User: The target is a nitroreductase from a Terrabacteria group bacterium, possibly just one domain of it, and the binder is a nanobody.

Target sequence: MVGVIHHRGRKSGRMYATPLGMRPLGDAFVMPRTFGENAAWYLNVKAAGWCVVTYRGREYTLVEPQVIEYSAAAPAFPRYELLQFRLIGINEYLRMRQAPADWSESTTRAPLMARA

Starting nanobody: QVQLVESGGGLVRTGGSLRLSCAASGSTSGLLRTKWYRQAPGLQREWIATIGFFGTTQYASSVEGRFTGSRENEETVYLYLNNLEPEDTAVYYCEVNDLSRARSYWGQGTQVTVSS

Backbone model:
């Protein structure tokens, strides 16, 4: 369940690594919004529009961050994890798809960076 | 501009070993993923190994257990070829993908010849 999310700092431009709960669902990964609403990883990934995760020894470039709620996230997790998430107040999840083979940072849609 | 130089090829006997290197110079990003391919006479180019941006490795089943990739630094990766067989005879290529830009760079290839 735990992987590492590599995310670009929206102010610094540097890459950071954060251990994080995550699970695959189809060609996507679903990640509970842990560490509160101002979590750096969450804000950085939403601003950048991409991240790289290391999960079970493999790297996945993920794109198209989509905030989803419990009902859409539930298929990715066993029931005991879902109960734990709700117990600690998780109400948002991030779903991201694996990037196409020809993807690069310059082909990602521009983030909403000017008005943050 | 990134320039790639593969090296380390040569003639070895069955059961022998070689170390290939892929050296990328001129990179401005530092976030590079290296893939190794090989092409035997009359065959299509075959992916054999990936050394990820953050040090993960993946291998094609044909070489898993015999070949090992590692990242020496931001510019250089190695591919260790062990227990070589005549079927491993090919030109070996590296492709370096820059995560920050829509660019892939290819080397000129290095010949590996495995004799009986």

Where is the site?

Model: It spans target strands carrying H6, M15, W50, V52, R58 and E59, plus the loop and helix from W103 to S106. The nanobody's CDR2 lies against E59, CDR3 meets W50 and W103 to E105, and CDR1 touches M15. Numbering is sequential along each chain, not an antibody scheme. All structures and binding effects here come from computation, not measurement.

Each trial makes substitutions in the template, the best nanobody so far.

User: Does G52R, in CDR2, sacrifice binding strength?

Model: Yes, predicted strength drops. The glycine only grazes target E59, and with arginine no reliable pose emerges. Arginine could in principle pair with that glutamate, but it may be too long for the space.

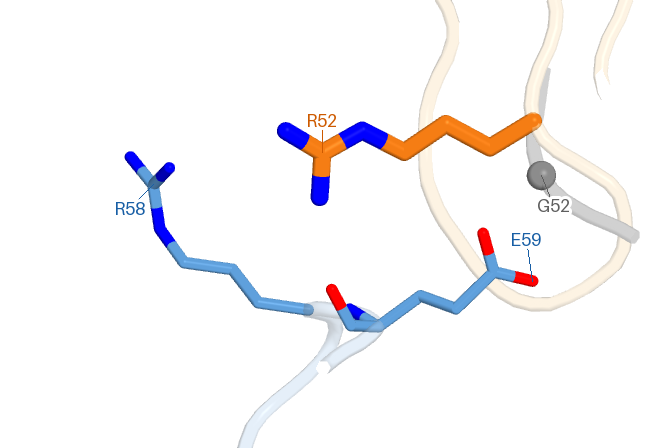
G52R near target R58 and E59, with the old side chain gray, the new one orange and target residues blue. These views use one predicted model apiece and draw its polar contacts as dashes; the description keeps to bonds found in a majority of the models.

User: Do G52A and A102G together strengthen binding?

Model: Yes, predicted binding strengthens, and this becomes the template. The new methyl group at 52 packs against target E59. In CDR3, G102 loses alanine's backbone hydrogen bond to target S104, but the pose shifts and binder S100 gains a hydrogen bond to target E105. Neither substitution can be credited alone.

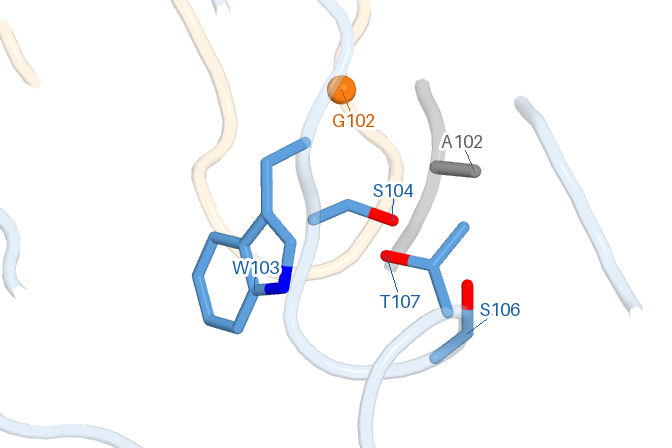
A102G beside target W103, S104 and S106.

User: Determine whether binding rises after L31I and L99I.

Model: No, it falls sharply in the prediction, and the pose is uncertain. In the template, L31 in CDR1 rests on target M15, while L99 in CDR3 packs against target W50 and W103 and pairs its backbone with E105. Isoleucine is equally hydrophobic but branches nearer the backbone, so shape may matter at either position.

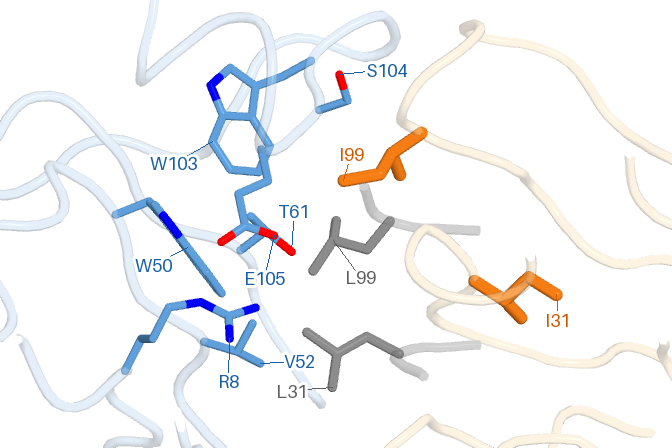
L31I and L99I overlaid on the earlier pose, near target R8, W50 and W103.

User: What is the net effect of G55P with R101W?

Model: A large predicted loss, with no dependable pose. Binder G55 and R101 only brush target E59 and S104, respectively, so little direct contact is at stake. Proline may distort the CDR2 turn, or tryptophan may crowd CDR3.

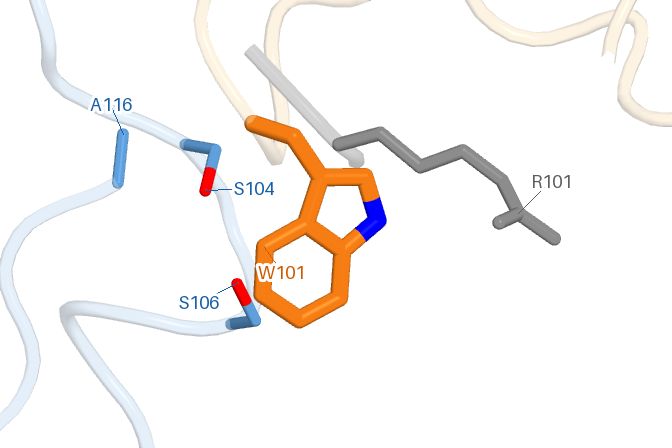
R101W overlaid on the earlier pose, near target S104 and S106.

User: Where does the variant with F54R and L99H land relative to the template?

Model: Far below it in predicted binding, and it cannot be placed reliably. Binder F54 lies against target H6, M15, V52 and E59, and L99 against the target's tryptophans. Both substitutions bring more polar groups to largely nonpolar contacts, a plausible cost.

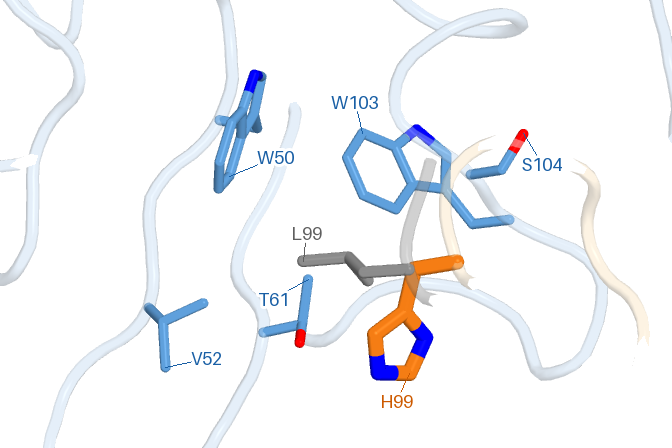
L99H overlaid on the earlier pose, near target W50 and W103.

User: If S100D were the only difference from the template, would binding remain the same?

Model: No, it is predicted to decrease, and the pose becomes doubtful. The serine hydrogen-bonds to target E105. Aspartate would put a negative charge beside that glutamate, so repulsion is a likely reason.

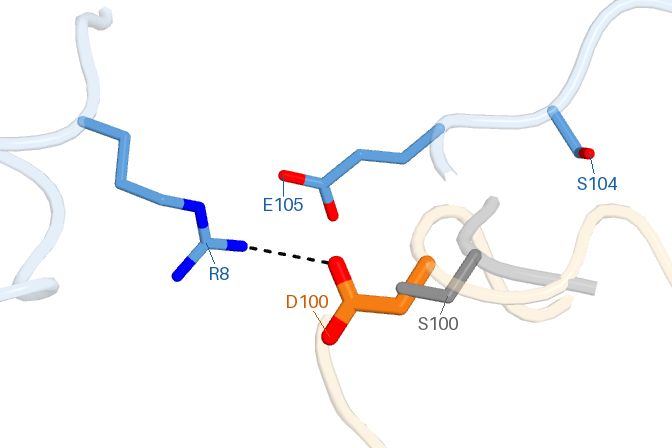
S100D beside target R8 and E105.

User: Do Q58L and L99G sacrifice binding strength?

Model: Yes, a great deal of predicted strength goes, along with any trustworthy pose. Binder Q58 hardly touches target R58, whereas glycine at 99 removes the side chain that meets target W50 and W103. That makes L99G the likelier cause, though it is not isolated.

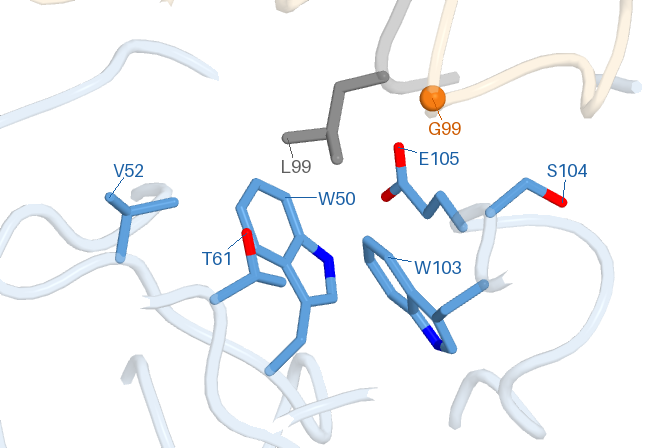
L99G near target W50, W103 and E105.

User: Do F54N and S100H strengthen binding?

Model: No, modelled binding gets much weaker, with no clear pose. Small, polar asparagine probably cannot cover target H6, M15 and V52 as phenylalanine does. Histidine also replaces the serine bonded to target E105, so the two effects are mixed.

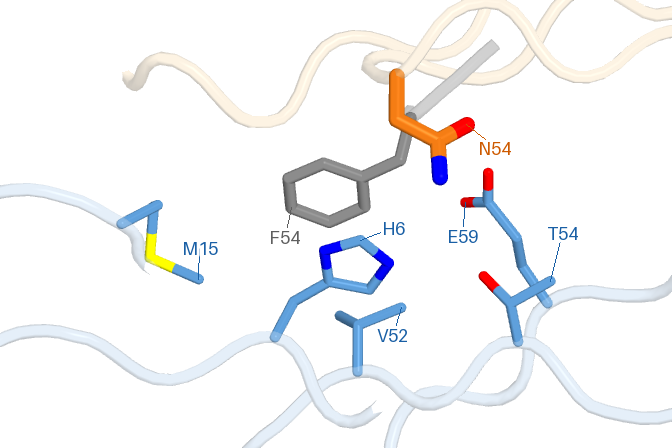
F54N overlaid on the earlier pose, near target H6, M15 and V52.

User: Determine whether binding rises after F53I.

Model: Yes, predicted binding rises, and F53I joins the template. Both residues hydrogen-bond to target E59 through their backbone, and binder T56 now packs against target R58. The smaller side chain may let CDR2 settle closer, since the contact at 53 itself does not explain the gain.

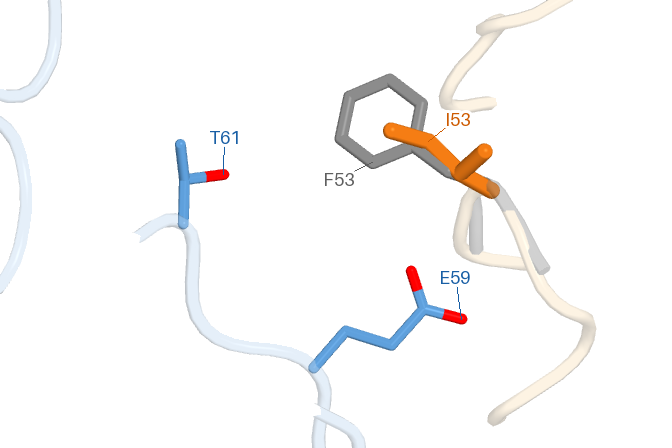
F53I beside target E59 and T61.

User: What is the net effect of I53R with G102S?

Model: A heavy loss in computed binding, and an unresolved pose. Binder I53 bonds to target E59 through its backbone, so a positive side chain need not point toward that acid. G102 only skims target S104, and serine there could restrict the loop. Either might be responsible.

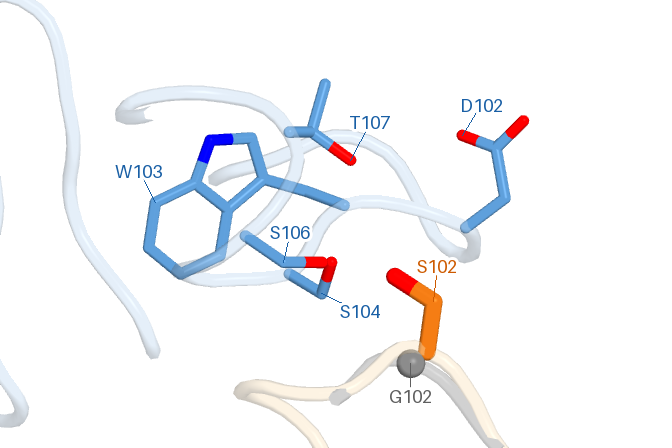
G102S overlaid on the earlier pose, near target W103, S104 and S106.

User: Where does the variant with I53K and R101L land?

Model: Far below the template, by prediction, with no credible pose. Binder R101 makes only glancing contact with target S104 and S106, polar partners that offer leucine little. A positive charge at 53 again accompanies a loss, but again with another substitution present.

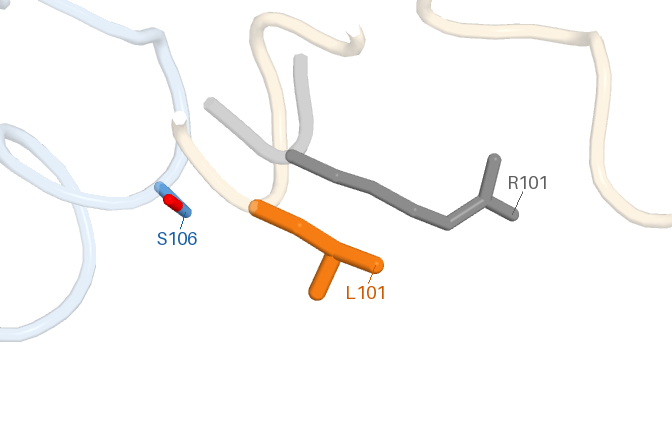
R101L overlaid on the earlier pose, near target S106.

User: If F54K and R101Y were the only differences, would binding remain the same?

Model: No, it is expected to decrease greatly, and the placement is unreliable. Lysine removes the flat ring that packs on target H6, V52 and E59, while tyrosine adds a ring near target S104 and S106. Any attraction between lysine and E59 seems insufficient to compensate.

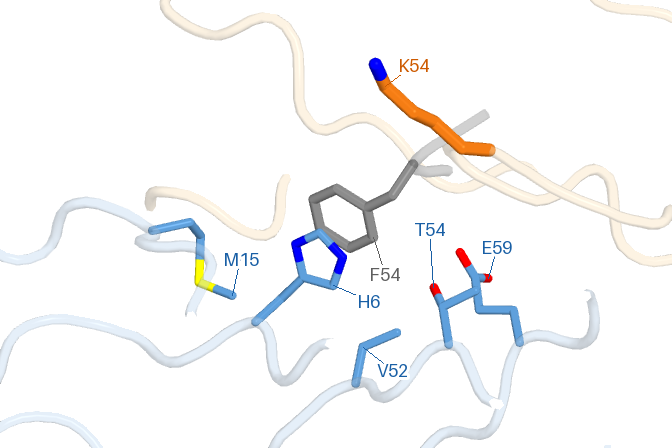
F54K beside target H6, V52 and E59.

User: Does G55S sacrifice binding strength?

Model: Yes, predicted strength falls steeply, and no convincing pose remains. In this template, G55 makes a backbone hydrogen bond to target E59. Glycine allows backbone angles that most residues resist, so even serine may upset the turn.

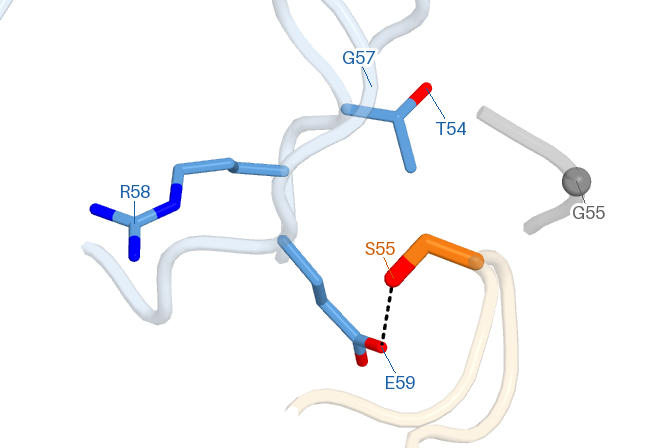
G55S near target G57, R58 and E59.

User: Does A52K strengthen binding?

Model: No, predicted binding gets far weaker, and the pose is in doubt. Alanine packs against target E59. As with arginine earlier, a long positive side chain fares poorly here, suggesting that room matters more than complementary charge.

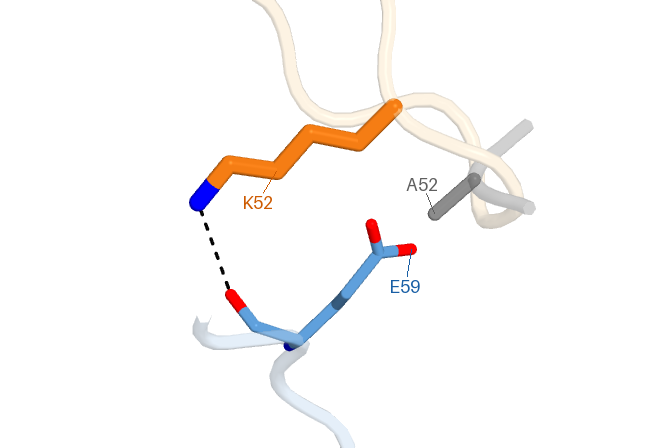
A52K beside target E59.

User: Determine whether binding rises after G55N and S100H.

Model: No, it falls in the prediction. Yet N55 keeps the backbone bond to target E59, and H100 keeps serine's hydrogen bond to target E105 and its backbone bonds to S106. These contacts do not explain the drop. Asparagine adopts glycine-like angles more readily than serine, which may be why the pose survives.

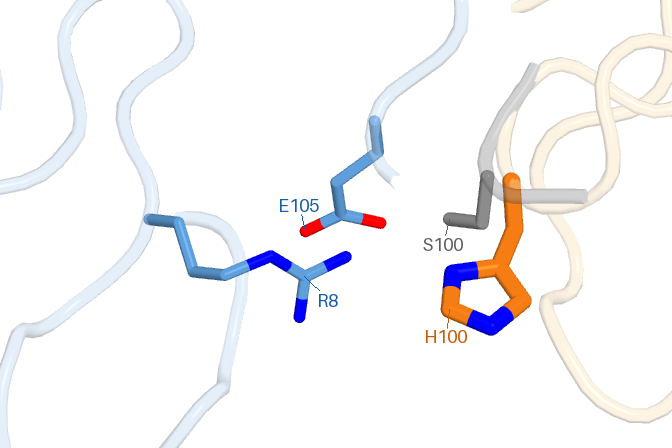
S100H beside target R8 and E105.

User: What is the net effect of L31F with T56F?

Model: A large net loss is predicted, without a secure pose. Binder L31 now lightly touches target R8, M15, W50 and E105. T56 packs along target G57, R58 and E59 and hydrogen-bonds to E59. Phenylalanine lacks threonine's hydroxyl, and either new ring could be too bulky.

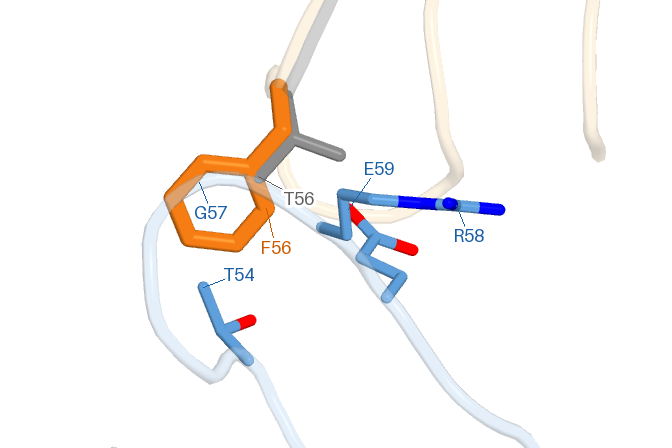
T56F overlaid on the earlier pose, near target G57, R58 and E59.

User: Where does the variant with F54H and T56N land?

Model: Far below the template in modelled binding, with its pose unsettled. Histidine keeps a ring for target H6 and V52, but a smaller, more polar one. Asparagine can hydrogen-bond but lacks threonine's shape against target G57 to E59. Rough resemblance appears inadequate at one or both positions.

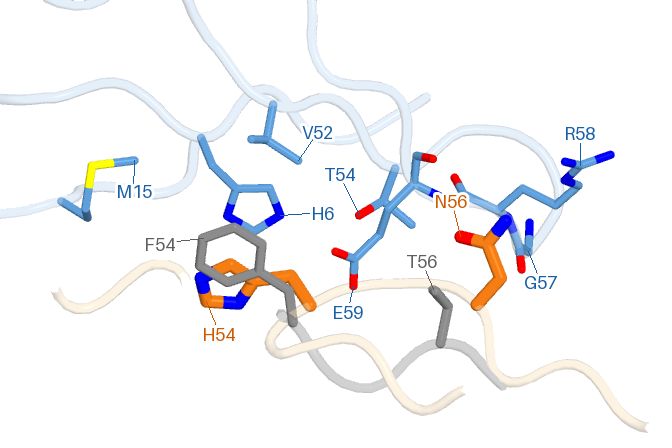
F54H and T56N overlaid on the earlier pose, near target H6, V52 and E59.

User: If A52R and S100H were the only differences, would binding remain the same?

Model: No, it is predicted to drop a long way, with no firm pose. Binder A52 packs on target E59, and S100 bonds to target E105 and S106. H100 kept those bonds when paired with G55N, whereas arginine at 52 already did poorly alone, so suspicion falls mainly on A52R.

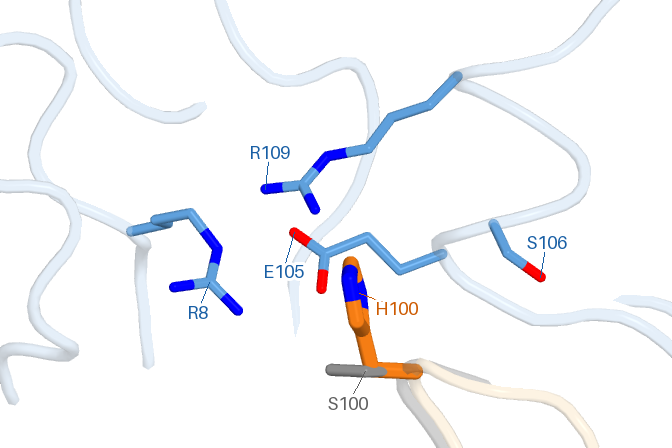
S100H overlaid on the earlier pose, near target E105 and S106.

User: Do S100I and R101S sacrifice binding strength?

Model: No, predicted strength improves, and both enter the template. I100 gives up the hydrogen bond to target E105 but packs against it and W50, keeping backbone pairing with S106. S101 makes a backbone hydrogen bond to target S106, which arginine only brushed. Binder L31 also packs on target M15 again, and binder R33 bonds to the backbone of target W103. Added nonpolar contact and less crowding may both help, but the substitutions are not tested separately.

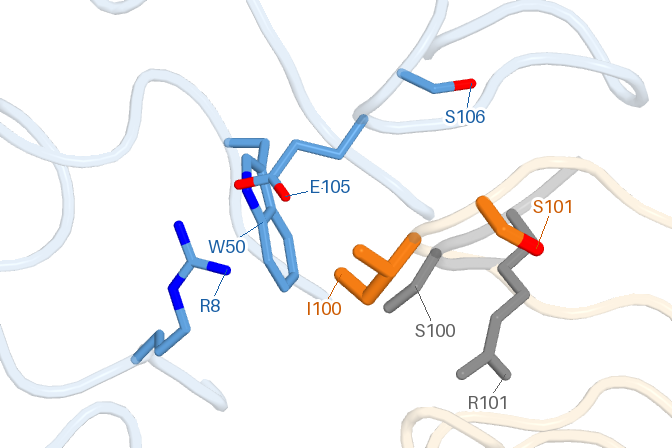
S100I and R101S near target W50, E105 and S106.

User: Which design is best overall?

Model: The one carrying G52A, F53I, S100I, R101S and A102G. Its predicted binding is far better than the starting nanobody's, though the modelled interface is only moderately confident.

Final nanobody: QVQLVESGGGLVRTGGSLRLSCAASGSTSGLLRTKWYRQAPGLQREWIATIAIFGTTQYASSVEGRFTGSRENEETVYLYLNNLEPEDTAVYYCEVNDLISGRSYWGQGTQVTVSS

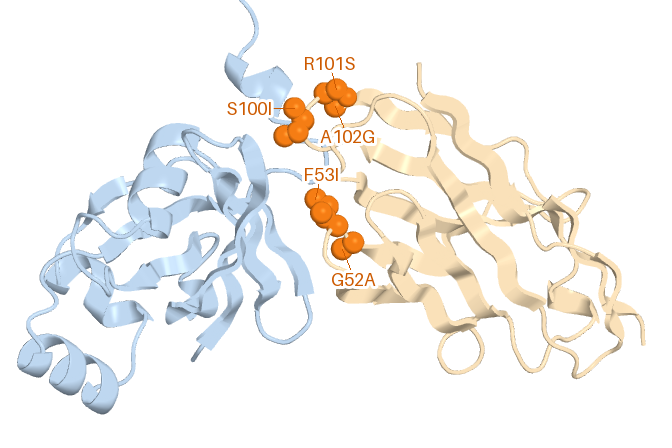
The final complex, with the target pale blue, the binder pale orange and side chains that differ from the start as orange spheres.

User: What does this target want from a binder?

Model: The predictions favor two contact areas. In the first, CDR2 surrounds target E59 with backbone hydrogen bonds from binder positions 53 to 56. The preferred residues are small alanine at 52, isoleucine at 53, phenylalanine at 54 against target H6 and V52, flexible glycine at 55, and threonine at 56 for both packing and hydrogen bonding.

In the second, CDR3 sets hydrophobic L99 and I100 against target W50, with L99 also reaching W103, while its backbone pairs with target E105 and S106. Small residues follow at binder 101 and 102. From CDR1, L31 covers target M15 and R33 bonds to target W103.

The predictions argue against long positive side chains at 52, despite the nearby glutamate, against replacing G55, and against aspartate at 100. Every variant that replaces binder L31, F54, T56 or L99, puts a positive charge at 53, or puts a large hydrophobic residue at 101 also fares badly. Those substitutions all come in pairs, so their individual costs are less certain.